Mutating a minibinder against a PTS subunit IIA

An aspartate sits amid the helical face used for binding on this target, the PTS lactose/cellobiose transporter subunit IIA from Coriobacteriales. Nearby lie a hydrophobic patch, a pair of histidines and a polar stretch. None of these binders was made or assayed, so every structure and binding effect is a prediction.

Target sequence: MTQNEAQAISLEIIANAGDAFSNFYQAIHSAREGNFNEADRLVEEGKKALNEAHNAQTRMLTEEAQGKDVPVGIIVAHSQDHLMSAILFECVAKEFILLYREKFQTAENQVVSKEVTS

Starting binder, 74 residues: HSHEEELREEIKELIEEAEELIEELAEKGGNPEIVKALKDIVERVKTKFEKGEESLEFLLVRIRFIIAIIYEFL

A model of the two together, with the target as the first chain:
Amino acid sequence: MTQNEAQAISLEIIANAGDAFSNFYQAIHSAREGNFNEADRLVEEGKKALNEAHNAQTRMLTEEAQGKDVPVGIIVAHSQDHLMSAILFECVAKEFILLYREKFQTAENQVVSKEVTS
Amino acid sequence: HSHEEELREEIKELIEEAEELIEELAEKGGNPEIVKALKDIVERVKTKFEKGEESLEFLLVRIRFIIAIIYEFL
Repeated sequence: MTQNEAQAISLEIIANAGDAFSNFYQAIHSAREGNFNEADRLVEEGKKALNEAHNAQTRMLTEEAQGKDVPVGIIVAHSQDHLMSAILFECVAKEFILLYREKFQTAENQVVSKEVTS
Repeated sequence: HSHEEELREEIKELIEEAEELIEELAEKGGNPEIVKALKDIVERVKTKFEKGEESLEFLLVRIRFIIAIIYEFL
């Protein structure tokens, strides 16, 4: 593939990894407010964007596996950093969402207990 | 607070700058696939900014990053 083709695919990876990261970030925010249906929706949107980034990366990997040259440069390297960051952040976001779910469940249980005992 | 309003104004200005820089790249004979890919990234940021669907801090990071990339092609 040409340098321009590899750079264009890399920009597609960056675009989709950015969208994935954004959705995971907003999912944490929604969970912090107690909006767990929205948080779950945002995680699913982030996973879809991550899949699109992976599909773009697969196009480059397929060319390389076929013995074709795949040019490597700074933008190609940056695309891999963005993809890996989004993958890691999905894991982090899921942990924060679990934490907020436990926090809201604990607060709900405490309110119910006080009403019963008063 | 006005901090959020300052972020919104900065992001708006950077989106406009990015759009102008991409047009400059196109006018200078930039590769059409690269121009299209850069426009797509900026449009994604602009859409989320206009709809309020993303953290302003993260939108700022995204738009600053793409501007730096555009300069590499100019």

The aspartate, target D19, began in salt bridges with binder R44 and R62, on helices 2 and 3. Each trial mutated the best binder so far, called the template, and was compared with it.

Trial 1 made F65M on helix 3, where the phenylalanine lay against target I14, H78 and H82. The mutation was predicted to be neutral, and the template stayed. Methionine kept only H82, suggesting that the ring's wider contact had contributed little.

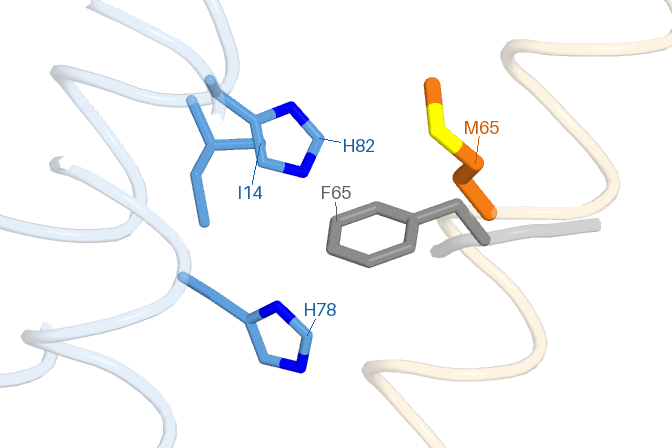
F65M near target I14, H78 and H82, with the old side chain gray, the new one orange and target residues blue. Here and below, any dashes link polar atoms that lie close in one sampled model; only those that persist from model to model count as bonds in the text.

Trial 2 made F65D, replacing the same ring beside target I14 and the histidines. Predicted binding was much stronger, and this became the template. The aspartate hydrogen-bonded to target H78 and H82, while binder I69 shifted its contact from target L11 to H78. Histidines can donate hydrogen bonds, so a short carboxylate probably suited them better than either nonpolar side chain.

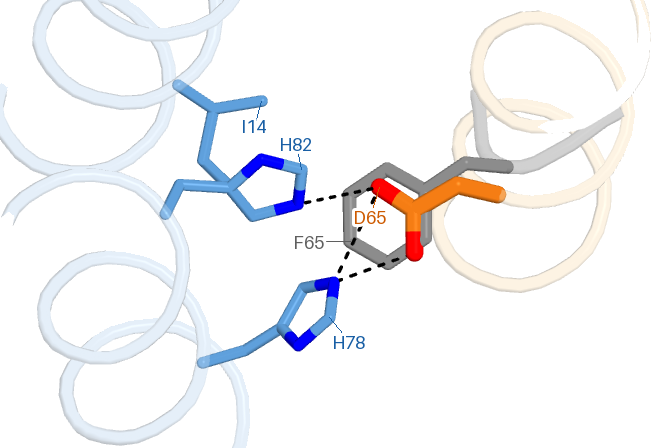
F65D with target I14, H78 and H82.

Trial 3 tried I41W on helix 2, where isoleucine rested on target L11 and A15. The calculation strongly disfavored it, and it was dropped. Tryptophan added target I14, but binder R62 lost its salt bridge to target D19, even as binder K48 gained one. The bulky ring may have disturbed the fit of neighboring residues.

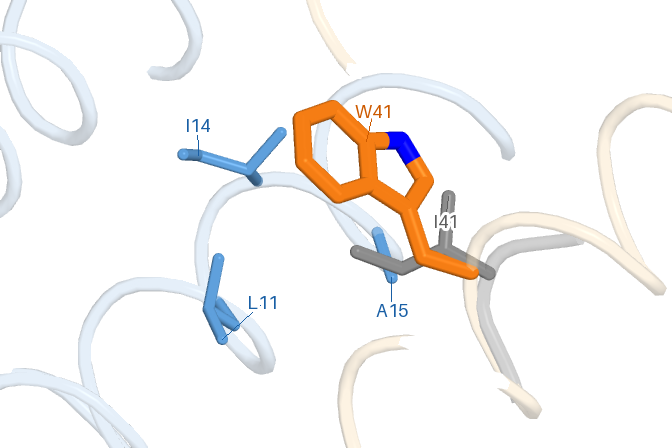
I41W with target L11, I14 and A15.

Trial 4 combined E54I/D65R. Binder E54, in the loop between helices 2 and 3, hydrogen-bonded to target S22, and D65 held the histidines. The pair came out far behind in the prediction and was discarded. Isoleucine touched target S22 and Q26 without hydrogen bonding, while arginine bonded to H82 but lost H78. A long cation plausibly fitted the histidines poorly, although the two mutations were not separated.

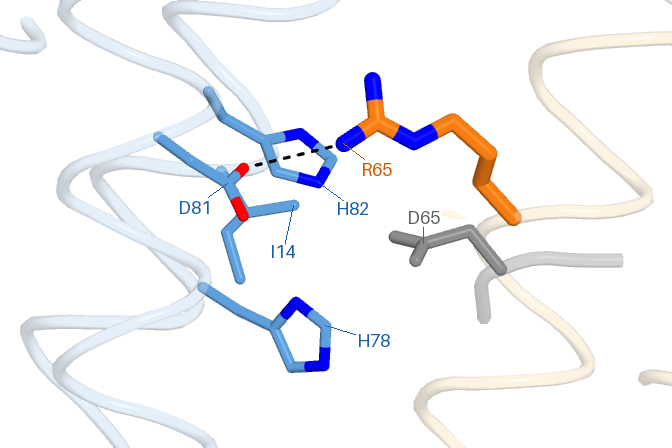
D65R with target I14, H78, D81 and H82.

Trial 5 made F73N near the end of helix 3, where the ring covered target Q7, L11 and I75. Predicted binding was much weaker, so phenylalanine stayed. Asparagine only grazed Q7, and binder R44 lost its hydrogen bond to target N16. A small polar group probably left this nonpolar patch uncovered.

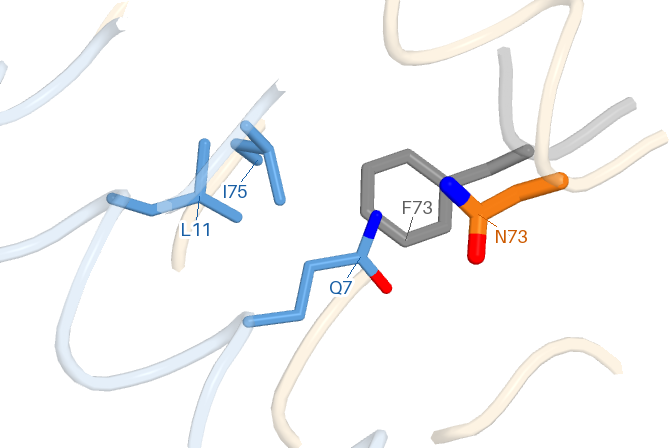
F73N with target Q7, L11 and I75.

Trial 6 tested E54Q at the loop glutamate bonded to target S22. The prediction was essentially level, leaving the template unchanged. Glutamine kept the hydrogen bond, which evidently did not require a charge.

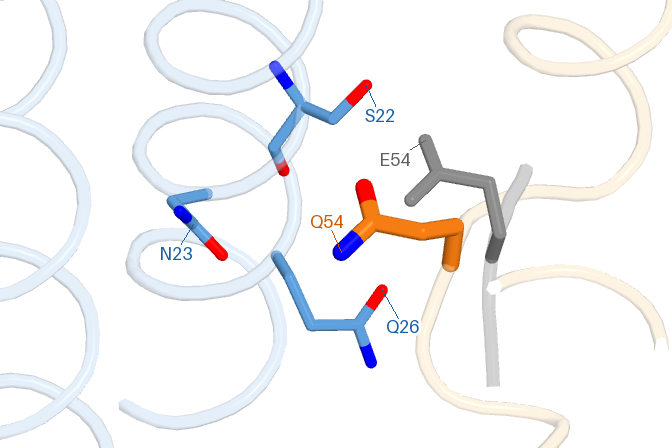
E54Q with target S22, N23 and Q26.

Trial 7 introduced L38Q on helix 2, where leucine touched target L11. The calculation had no real preference, and leucine was retained. Glutamine still met L11, perhaps because its methylene groups could supply the modest contact needed.

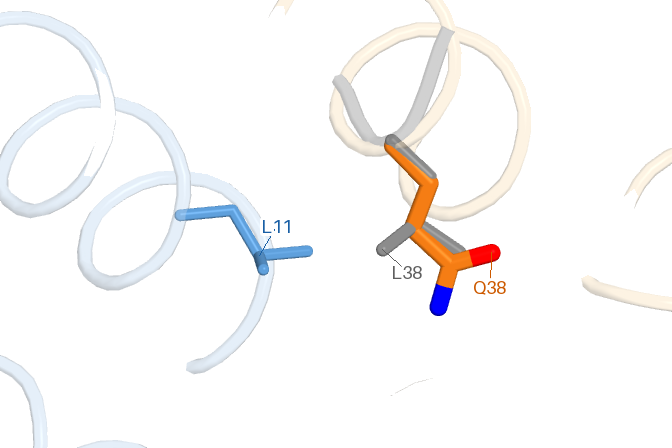
L38Q with target L11.

Trial 8 paired A37Y/K48S on helix 2. Alanine sat against target L11, and lysine brushed target D19, S22, N23 and Q26. The pair was predicted to be strongly deleterious and was set aside. Tyrosine touched target A8, L11 and E12, hydrogen-bonding to E12, but serine made no lasting contact, and binder R44 lost its bond to target N16. Crowding at 37 or lost reach at 48 could have been responsible.

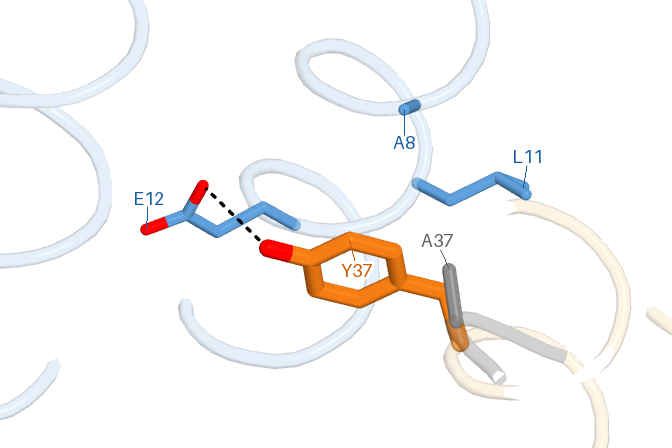
A37Y with target A8, L11 and E12.

Trial 9 made K48R/F58I, changing that loosely engaged lysine and a helix 3 ring that lay on target F21 and S22. The pair came out ahead in the prediction and became the template. Arginine formed a salt bridge with target D19, touched S22 and hydrogen-bonded to N23, while isoleucine met F21 and Y25. Binder R62 gained hydrogen bonds to target S22 and the G18 backbone. The richer polar network was a plausible cause, but neither mutation could be credited alone.

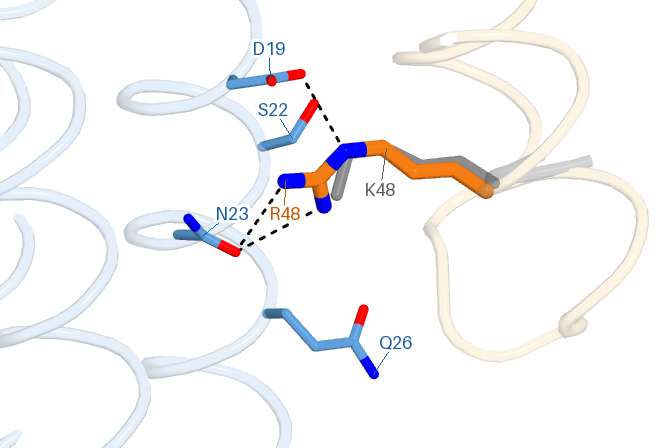
K48R with target D19, S22, N23 and Q26.

Trial 10 made I66A on helix 3, at a residue with no persistent target contact. It was predicted to be beneficial and was carried forward. Alanine made no such contact either, although the binder's loop contacts changed, with S55 gaining a hydrogen bond to target Q26. The contacts did not clearly explain the gain.

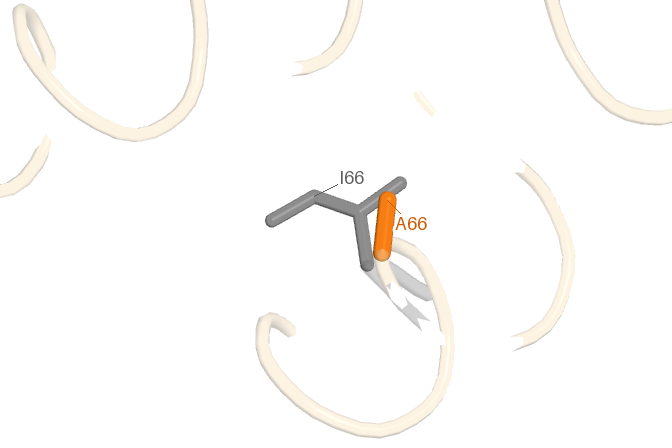
I66A, with no target residue close enough to draw.

Trial 11 combined E33S/R62E. Binder E33, on helix 2, skimmed target A8, while R62 bonded to target D19, S22 and the G18 backbone. Predicted binding was weaker, and both were dropped. Serine still skimmed A8, but glutamate kept only a faint contact with G18, and binder R48 lost its bond to target N23. Replacing a partner of D19 with a like charge was the likelier cause.

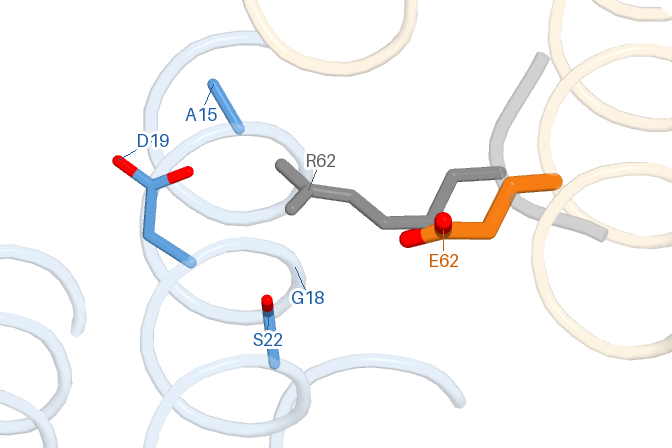
R62E with target A15, G18, D19 and S22.

Trial 12 tried E54A. The loop glutamate now hydrogen-bonded to target H29 and lay close to the like-charged target E33. The mutation was neutral in the prediction and was not adopted. Alanine simply touched H29, so the lost bond and the relieved repulsion may have canceled.

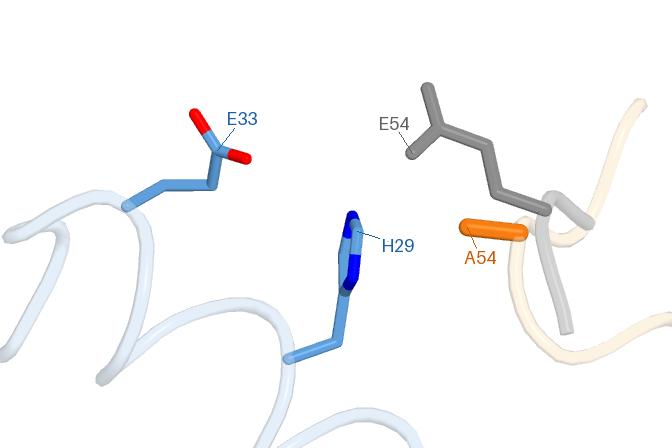
E54A with target H29 and E33.

Trial 13 made R48T/I69S. The arginine engaged target D19, S22 and N23, and the helix 3 isoleucine lay against target I14 and H78. The calculation disfavored the pair, so the template stood. Threonine only grazed target Q26, and serine sat loosely by L11, I75 and H78. Both were probably too short to maintain the old contacts, though their shares of the loss were unresolved.

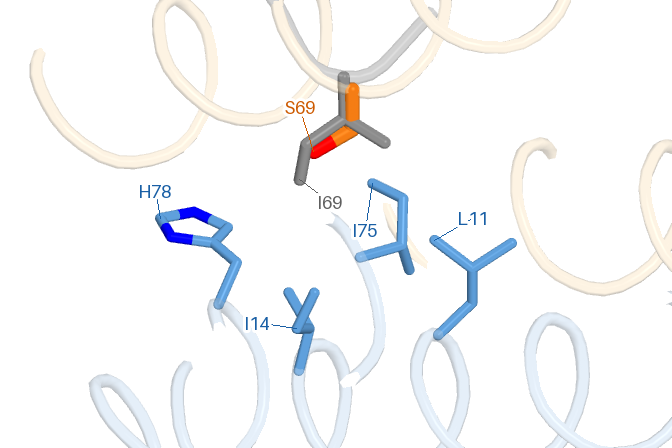
I69S with target L11, I14, I75 and H78.

Trial 14 tested F73L at the ring covering target Q7, L11 and I75. Predicted binding was about the same, and phenylalanine remained. Leucine held only I75. Taken with F73N, this suggested that nonpolar character mattered more here than aromaticity.

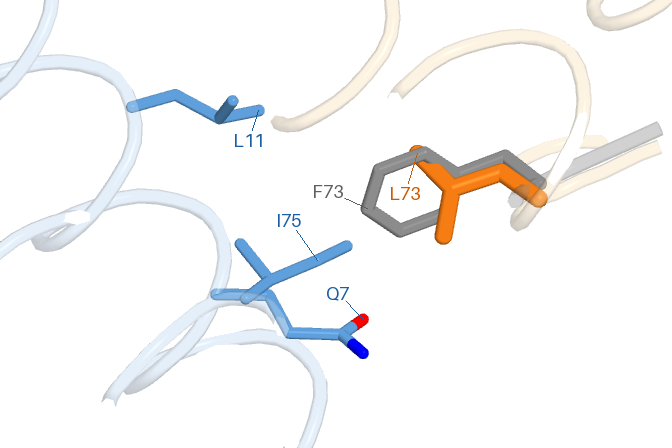
F73L with target Q7, L11 and I75.

Trial 15 made R62H, replacing the arginine bonded to target D19, S22 and the G18 backbone. It came out far behind in the prediction and was rejected. Histidine touched G18 but kept none of those bonds. Like glutamate, it presumably lacked arginine's reach and reliable positive charge.

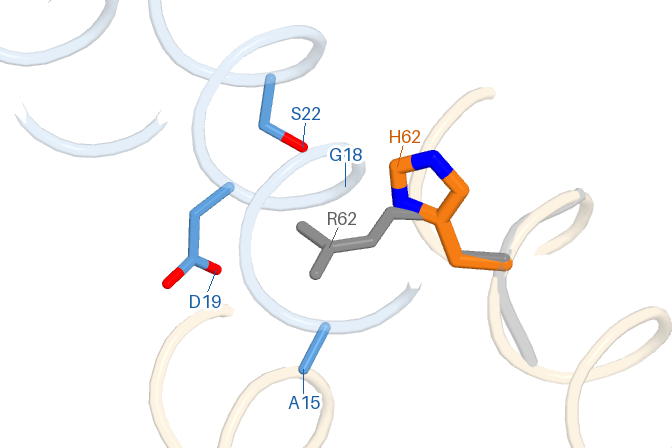
R62H with target A15, G18, D19 and S22.

Trial 16 introduced R48Y at the arginine spanning target D19, S22 and N23. This was predicted to be deleterious, and arginine stayed. Tyrosine touched the same residues and kept the N23 hydrogen bond, but lost the salt bridge and backbone bond to D19. Covering the surface apparently could not replace pairing with its charge.

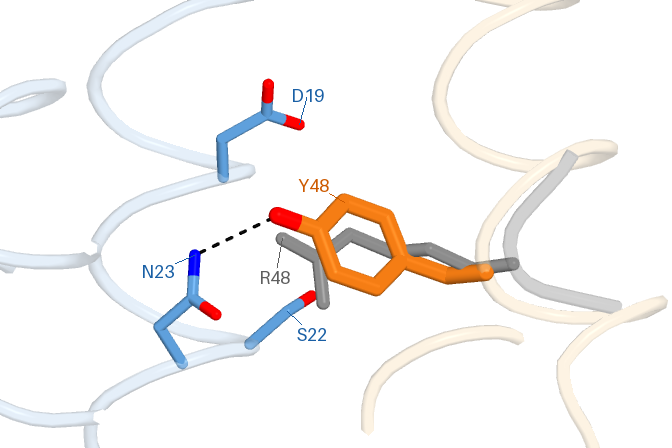
R48Y with target D19, S22 and N23.

Trial 17 made I69V, shortening the side chain against target I14 and H78. The prediction hardly moved, and the template was kept. Valine only brushed target L11, I75 and H78, suggesting that close contact here was dispensable and that R48T may have driven the loss in trial 13.

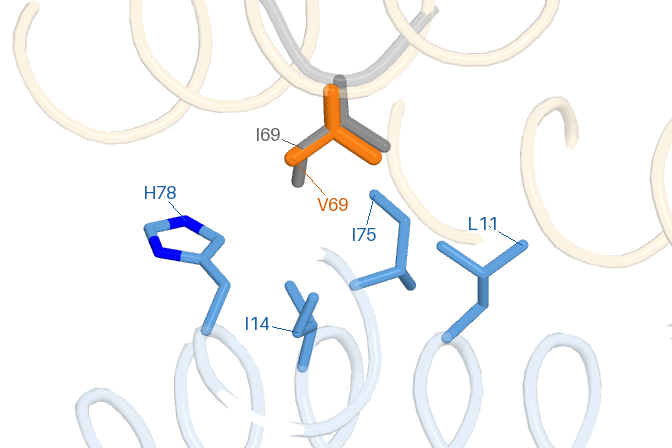
I69V with target L11, I14, I75 and H78.

Trial 18 paired E54N/S55M in the loop. Glutamate bonded to target H29, while serine touched target Y25 and hydrogen-bonded to Q26. The pair was predicted to be neutral and was not kept. Asparagine grazed Y25 and H29, and methionine lay across S22, Y25 and Q26, perhaps offsetting the lost hydrogen bonds with nonpolar contact.

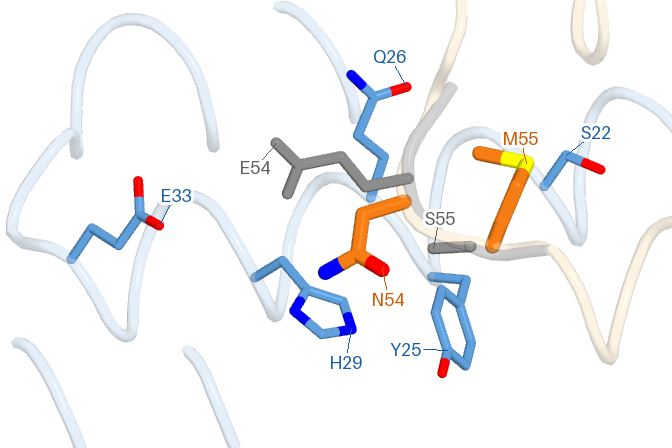
E54N/S55M with target S22, Y25, Q26, H29 and E33.

The best design overall was the template from trial 10, carrying K48R/F58I/F65D/I66A. Its interface was modelled with confidence, and its predicted binding was much stronger than that of the starting binder.

Final binder: HSHEEELREEIKELIEEAEELIEELAEKGGNPEIVKALKDIVERVKTRFEKGEESLEILLVRIRDAIAIIYEFL

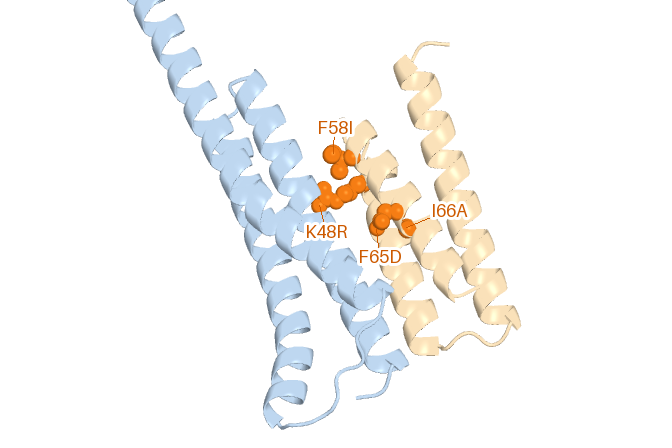
The final complex, with the target pale blue, the binder pale orange and side chains that differ from the start as orange spheres.

The predictions favored a binder that met this target's polar groups with matching chemistry. The clearest gain came from aspartate at binder position 65, bonded to target H78 and H82. Around target D19, they favored arginines at binder 48 and 62, which also reached N23, S22 and the G18 backbone, alongside the unmutated R44. Over target L11 and its neighbors, they favored isoleucine over tryptophan at binder 41, and phenylalanine or leucine at 73. Isoleucine at 58, against target F21 and Y25, was favored only as tested with K48R, and alanine at 66 for unclear reasons. Binder positions 38, 54, 55 and 69 tolerated some change. The calculations argued against great bulk at 41, a small polar residue at 73, and giving up either tested arginine beside D19.